# Shaping a nanobody against a Cytobacillus transcriptional regulator

The starting design is a 123-residue nanobody set against a transcriptional regulator from Cytobacillus, or possibly one domain of it. All structures here are predicted, and every verdict on binding is computed from their interfaces rather than measured.

Target: MTAIKHDVFQAIADPTRRHVLQLLSKEELSIAAISAYFPISRTAVVKHLHILSDANLVKSHRKGRENIYHINPEPLTEVSQWLHYYEQFWNNKLTKLKFIVENDKEE

Starting nanobody: QVQLVESGGGLAKPGGSLRLSCVATGTDFYPSFMGWYRQAPGKDRELVAEIITERKINYADSVKGRFTISRDDAKNAVYLQMSDLKSEDTAVYYCNIFTDIDEDGKVYFYDYWGQGTRVTVSS

Co-folded model of the target and the binder:
Amino acid sequence: MTAIKHDVFQAIADPTRRHVLQLLSKEELSIAAISAYFPISRTAVVKHLHILSDANLVKSHRKGRENIYHINPEPLTEVSQWLHYYEQFWNNKLTKLKFIVENDKEE
Amino acid sequence: QVQLVESGGGLAKPGGSLRLSCVATGTDFYPSFMGWYRQAPGKDRELVAEIITERKINYADSVKGRFTISRDDAKNAVYLQMSDLKSEDTAVYYCNIFTDIDEDGKVYFYDYWGQGTRVTVSS
């Protein structure tokens, strides 16, 4: 059953949010530092981080007086599983052929 | 609990200057964004100036070149130096600070607002 607000596919659909995740995969950053990388408004940065946090794709911790964000890749396993379903579409023809070959051994 | 104390408003003549100050108390965190908004009679509240860092500052087009925002992180304070005041600048000015807080791996975003300080520009 679908979780109410943590749709990882919706969260990664936006190019800016994918770029934020890419930055956070390389280093931990405060919201101020993230904001400095993008020519977008504060409201847009906050919205992006809110969406990513709701999808559990980013987490944070306090460092001194700042809150520091980092990537949490765990929800991407759902994306990986979704992609594997469509790999089966391409692979089903190969699996079907293998099944035919292996079952010809009974003669 | 966070409280914002605003000062520096009042009456000014056209072409005059005022300096607004806002100090945040009751906080041990570093505000990520600080800024000033204003609301003129019969209008919606609008952004005047917002500062993230000294190098990342946003101004409304109507105040560029006339207003300067700055922040003092040691005091958790934000200032708005208003110069070349015009009658159109008449409004209630609100201090805003924004913070993000992590609690058990979930991030919460909070805006805090002052009570407002009135600025009147008239001959």

Residues are numbered sequentially along each chain, not by an antibody scheme. In CDR1, Phe33 rests on target Ile31, Ser35 and Arg42, while Asp28 and Tyr30 meet target Arg62 and Arg65. In CDR2, Ile52 touches target Ala32 and Lys56 hydrogen-bonds to the backbone of target Phe38. CDR3 stretches from the target's helical Val46, Leu49 and His50 to its strand residues Ser60, Asn67 and Tyr69. Glu50, Asn96 and Asp111 of the nanobody converge on target Arg42.

Each step makes substitutions in the reference, the best nanobody so far, and is compared with it.

## 1. What does Phe33His + Asp100Lys do?

Computed binding goes down sharply, and no reliable pose emerges. Phe33 had covered target Ile31, Ser35 and Arg42, and Asp100 had hydrogen-bonded to target Asn67 and Tyr69. Histidine is more polar than phenylalanine and lysine reverses the charge, so either could be responsible.

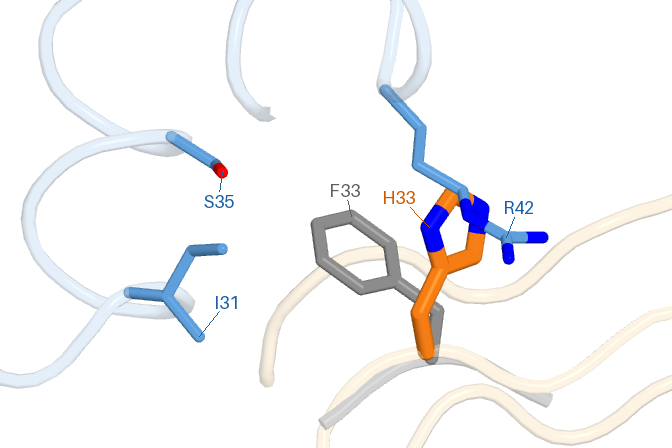
Phe33His laid onto the earlier pose, with the old side chain gray, the new one orange, and target Ile31, Ser35 and Arg42 blue. Only one of the repeated predictions is pictured each time, with dashes for its possible hydrogen bonds; a bond that most other predictions lack is treated as absent in the text.

## 2. How does Tyr30Leu fare?

Predicted affinity increases, and this variant becomes the reference. Leucine keeps both the packing and the backbone hydrogen bond with target Arg65. Neighboring Phe29 gains contact with target Glu66 and Asn67, and framework Asp73 forms a backbone hydrogen bond with Arg65. The smaller side chain may let CDR1 settle closer.

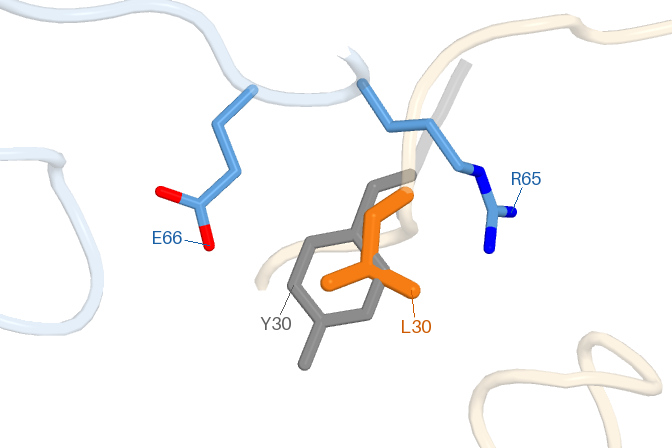
Tyr30Leu beside target Arg65 and Glu66.

## 3. What comes of Asp102Tyr?

Computed binding stays about the same, and the reference stands. In CDR3, tyrosine still touches target Ser60 but gives up aspartate's hydrogen bond to it and the contact with target His61. Small gains elsewhere, such as Phe109 reaching target Ile31, may compensate.

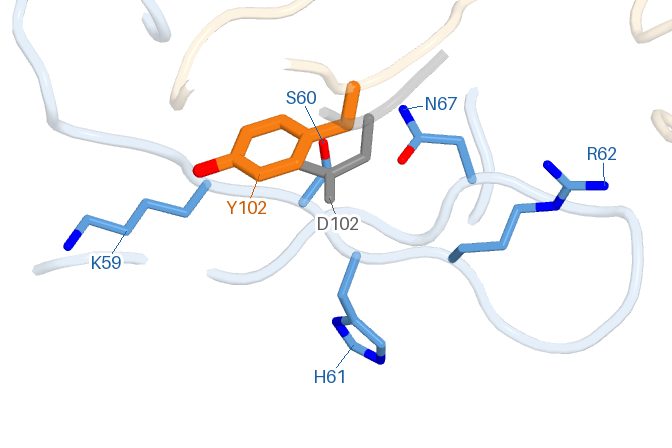
Asp102Tyr near target Lys59, Ser60 and His61.

## 4. And Leu30Glu + Asp102Tyr?

The pair is predicted to bind more weakly and is dropped. Glu30 forms a salt bridge with target Arg65, but Phe29 loses its packing against target Arg62, Glu66 and Asn67. Since Tyr102 alone was neutral, glutamate is the likely cause: an exposed salt bridge may not repay the lost packing.

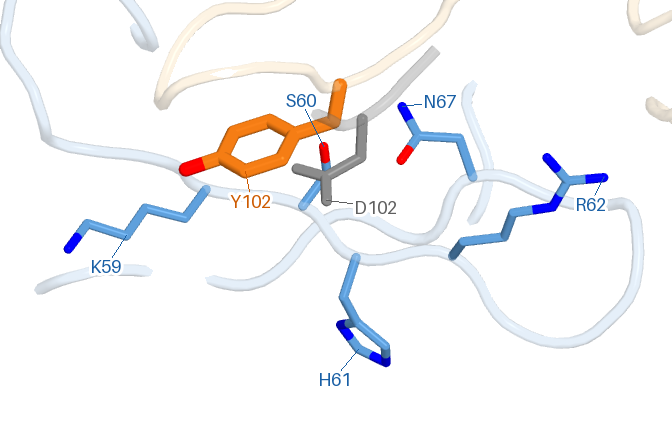
Asp102Tyr with target Ser60, His61 and Arg62.

## 5. Where does Leu30Tyr + Asp100Leu lead?

Predicted affinity decreases steeply, with no trustworthy placement on the target. Tyr30 merely restores the starting residue, which did support a pose. Suspicion therefore falls on Leu100, whose side chain cannot replace aspartate's hydrogen bonds to target Asn67 and Tyr69.

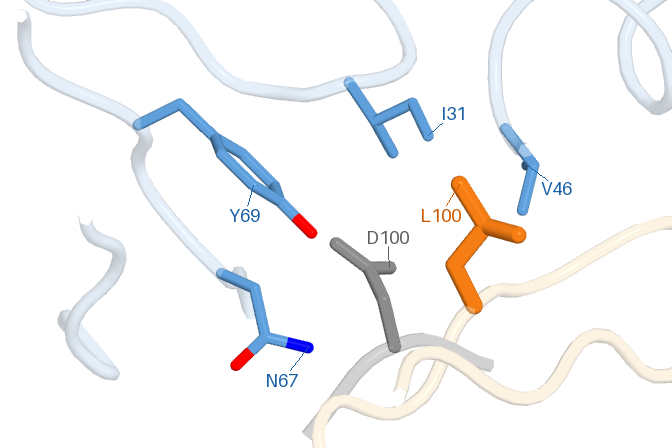
Asp100Leu with target Ile31, Val46, Asn67 and Tyr69.

## 6. What happens with Glu50Tyr + Asp100Leu?

Computed binding goes down, so the reference is unchanged. Glu50's salt bridge with target Arg42 and Asp100's hydrogen bonds are both gone, and the nanobody docks differently. Tyr50 lies against target Phe9, Gln10 and Ala13, and Leu100 against target Val79. Trading two polar anchors for more hydrophobic groups seems to remove the preference for the original site.

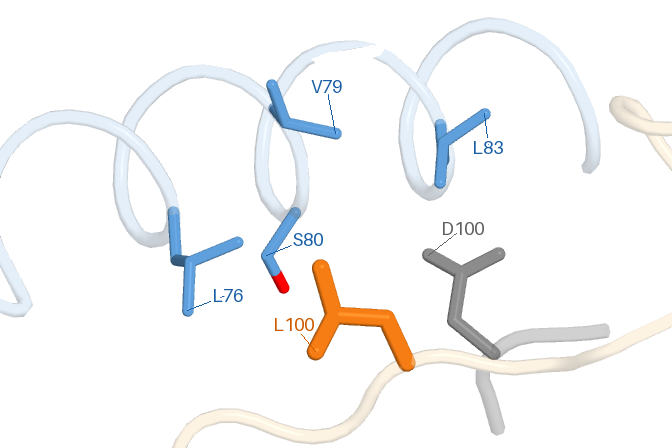
Asp100Leu with target Leu76, Val79, Ser80 and Leu83.

## 7. How about Phe29Ala + Val107Gln?

This variant is predicted to bind far more weakly, and its position is uncertain. Alanine removes the ring that lay against target Arg62, Glu66 and Asn67. Glutamine puts a polar group where valine touched target Tyr69. Their effects cannot be separated.

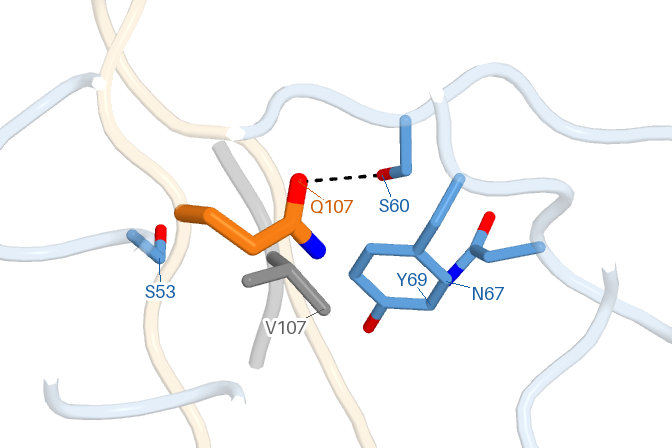
Val107Gln near target Ser53, Ser60 and Tyr69.

## 8. What does Phe29Gln + Val107Met bring?

Predicted affinity decreases greatly, again without a dependable pose. Methionine keeps position 107 hydrophobic for target Tyr69, and glutamine retains more bulk than alanine at 29. The shared loss of Phe29 suggests that its ring matters, though both replacements at 107 also lack valine's branched shape.

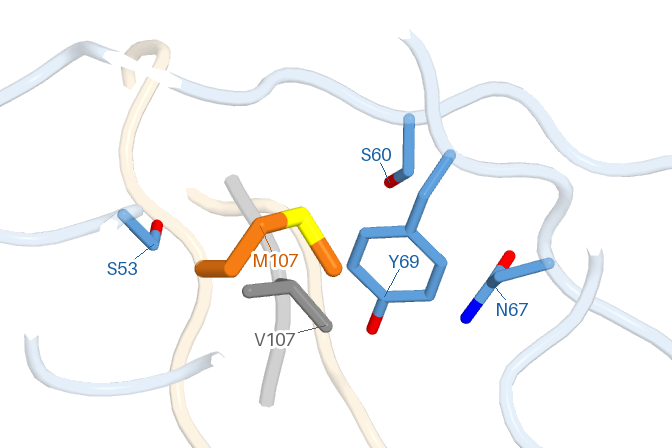
Val107Met near target Ser53, Ser60 and Tyr69.

## 9. What follows from Phe29Glu + Lys56Ser?

Computed binding goes down by a wide margin. Glu29 exchanges phenylalanine's broad packing for a salt bridge with target Arg62. Ser56 loses lysine's hydrogen bond to the backbone of target Phe38 and makes no lasting contact, probably because it is too short. Either loss could outweigh the new charge pair.

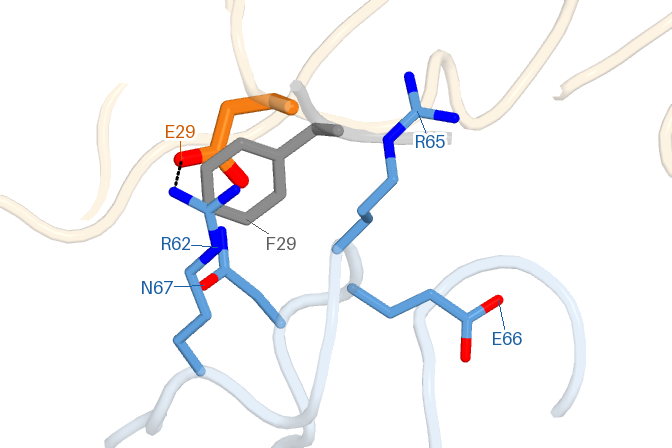
Phe29Glu among target Arg62, Arg65, Glu66 and Asn67.

## 10. What is the effect of Ile101Thr?

Predicted affinity is essentially unchanged, and Ile101 stays. Isoleucine only grazes target Asn67, and threonine only brushes that residue and target Ser60. This CDR3 position appears too peripheral for its polarity to matter much.

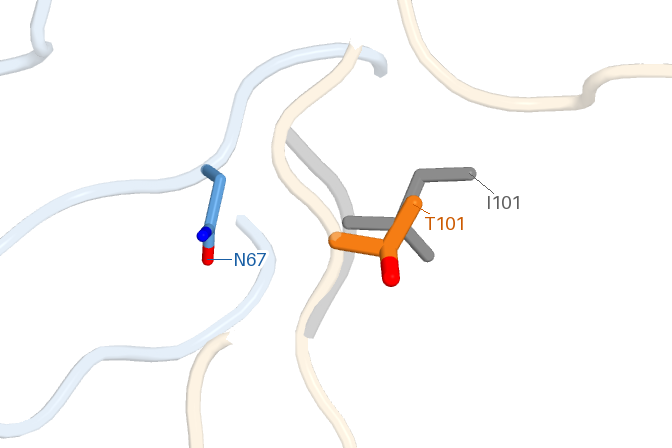
Ile101Thr beside target Asn67.

## 11. How does Phe98Leu + Val107Ile turn out?

The nanobody is predicted to bind more tightly, and both substitutions enter the reference. Leu98 preserves phenylalanine's contacts with target Arg42 and Val46. Ile107, one carbon larger than valine, keeps target Tyr69 and also reaches target Ser53 and Ser60. That fuller fit is a plausible explanation, although neither change is tested alone and Phe29 and Asp102 each lose some packing.

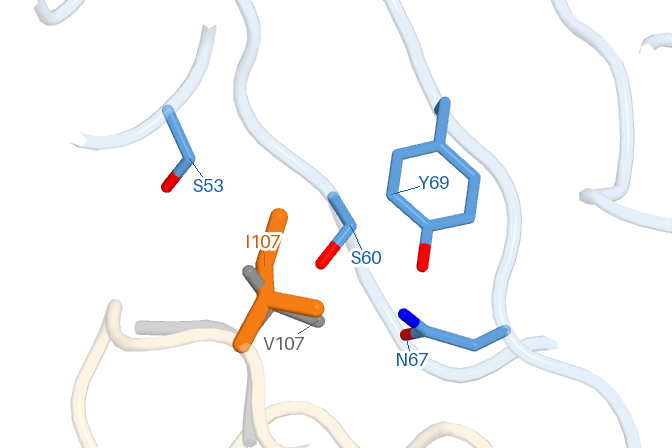
Val107Ile with target Ser53, Ser60 and Tyr69.

## 12. What does Asp100Leu do by itself?

Computed binding goes down drastically, leaving no convincing pose. In the reference, Asp100 touches target Ile31 and Tyr69 and hydrogen-bonds to the latter. Leucine is similar in size but cannot make that bond. This isolates the substitution and suggests that the site needs aspartate's polar end.

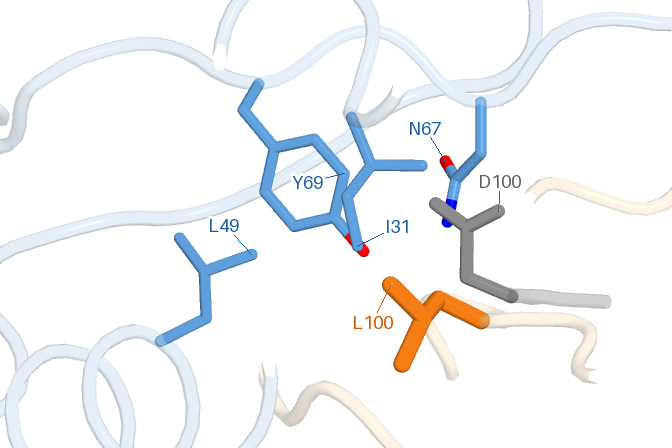
Asp100Leu with target Ile31, Leu49, Asn67 and Tyr69.

## 13. What about Phe29Gln + Ile107Tyr?

Predicted affinity decreases markedly, and the complex cannot be modelled with confidence. Phe29's ring no longer meets target Arg62, and tyrosine may be too large for isoleucine's place among target Ser53, Ser60 and Tyr69. The blame could lie with either.

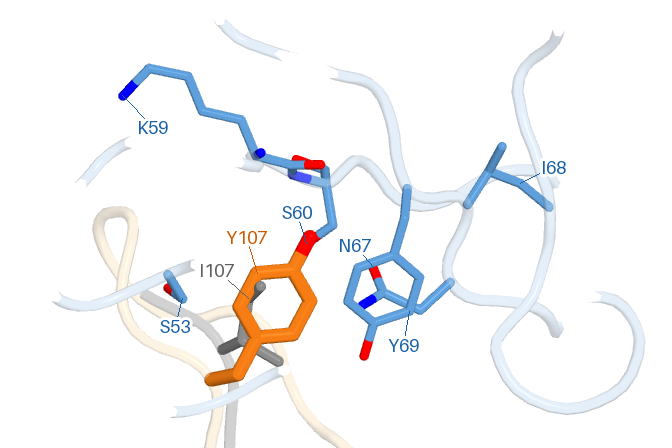
Ile107Tyr laid onto the earlier pose, near target Ser53, Ser60 and Tyr69.

## 14. Where does Phe33Tyr + Asp102Tyr leave the design?

Computed binding goes up, and the pair is carried forward. Tyr33 stays against target Arg42 and adds a hydrogen bond to target Ser35, while Ser32 takes over its contact with target Ile31. Tyr102 trades the hydrogen bond to target Ser60 for one to the backbone of target Val58, and lies across target Lys59, Ser60 and Tyr69.

Tyr102 made fewer contacts in step 3, where it was neutral. Its value may depend on the surrounding residues, or Tyr33 may supply the gain.

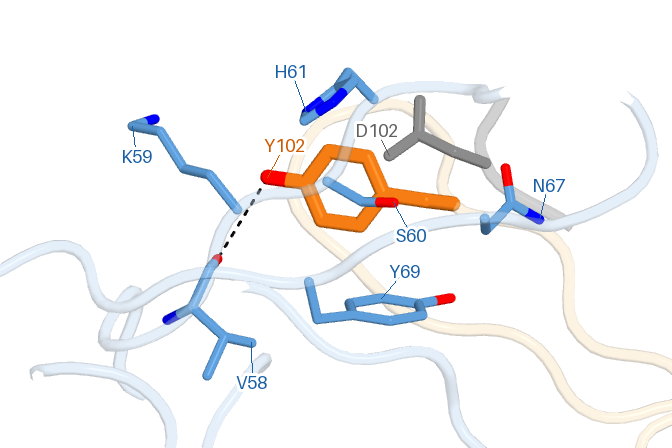
Asp102Tyr with target Val58, Lys59, Ser60 and Tyr69.

## 15. What results from Ile52Thr + Tyr102Trp?

Computed binding holds roughly level, so neither is kept. Thr52 retains target Ala32 but loses Ser35. Trp102 keeps target Lys59 and Ser60 but loses the Tyr69 contact and the bond to Val58. Salt bridges regained from Asp28 to target Arg62 and from Glu50 to target Arg42 may balance these losses.

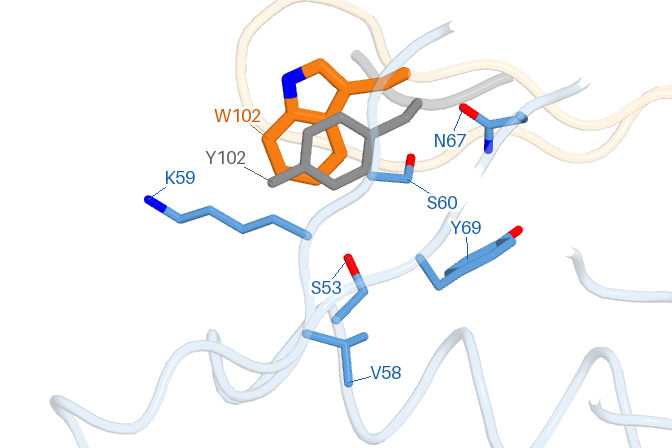
Tyr102Trp near target Val58, Lys59, Ser60 and Tyr69.

## 16. How does Leu30Phe compare?

It is predicted to bind more weakly, and Leu30 remains. Phenylalanine makes the same backbone bond with target Arg65 and the same packing on Arg65 and Glu66, so the contacts do not explain the drop. With step 2, it suggests that leucine suits this spot better than an aromatic ring.

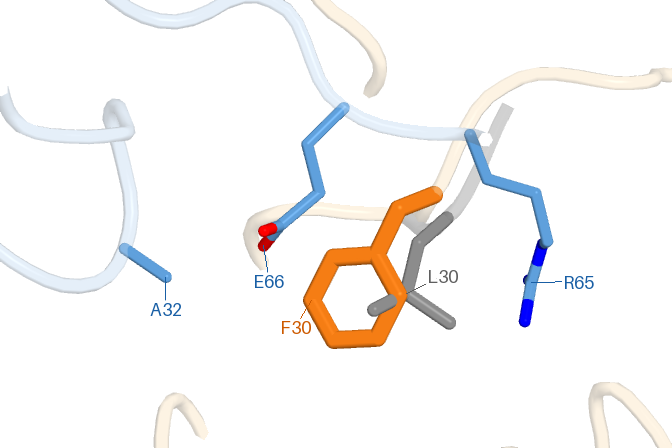
Leu30Phe with target Ala32, Arg65 and Glu66.

## 17. What does Ile52Val + Asp111Glu change?

Predicted affinity increases, making this the new reference. Val52 keeps target Ala32 and releases Ser35, while the longer Glu111 preserves the salt bridge with target Arg42. Lys56 gains hydrogen bonds to target Ser35 and the backbone of target Ile40. Valine may leave it more room, but the similarly sized Thr52 brought no such bonds, and Glu111 may contribute too.

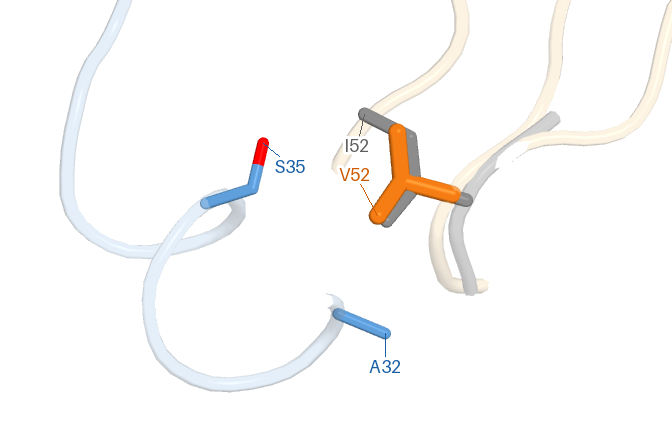
Ile52Val beside target Ala32 and Ser35.

## What this target wants from a binder

The best design overall comes from step 17 and carries Tyr30Leu + Phe33Tyr + Ile52Val + Phe98Leu + Asp102Tyr + Val107Ile + Asp111Glu. It is predicted to bind far more tightly than the starting nanobody, with a confidently modelled interface.

Final nanobody: QVQLVESGGGLAKPGGSLRLSCVATGTDFLPSYMGWYRQAPGKDRELVAEIVTERKINYADSVKGRFTISRDDAKNAVYLQMSDLKSEDTAVYYCNILTDIYEDGKIYFYEYWGQGTRVTVSS

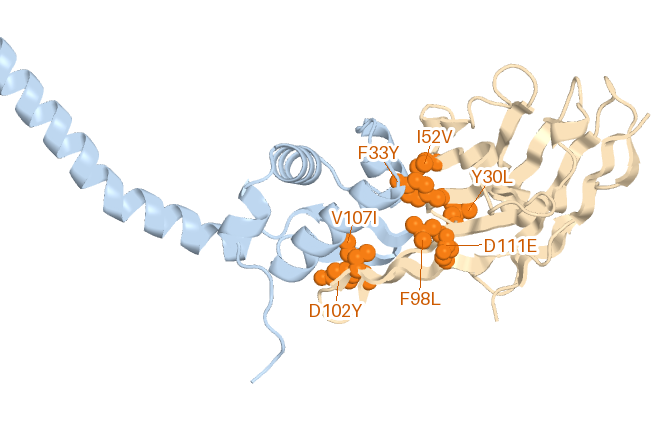
The final complex, with the target pale blue, the nanobody pale orange, and side chains that differ from the start as orange spheres.

The predictions favor keeping Asp100, which hydrogen-bonds to target Asn67 and Tyr69. In CDR1 they favor leucine at 30, against target Arg65, and phenylalanine at 29, across target Arg62, Glu66 and Asn67, although Phe29 is only ever replaced alongside another residue.

On the target's helices, the favored arrangement surrounds Arg42 with the nanobody's Tyr33, Asn96, Leu98 and an acid at 111. Compact Val52 sits on target Ala32, and Lys56 reaches the target backbone at Ser35, Phe38 and Ile40. Hydrophobic Ile107 and Phe109 cover the patch around target Leu49, while Tyr102 combines packing with a hydrogen bond along the target's strand. Most of these choices are supported by paired substitutions or contacts alone.

The predictions argue against leucine at 100, an aromatic or acidic residue at 30, and combinations that remove Phe29. They also caution against trading packing for a salt bridge, since both new charge pairs in CDR1 accompany weaker computed binding.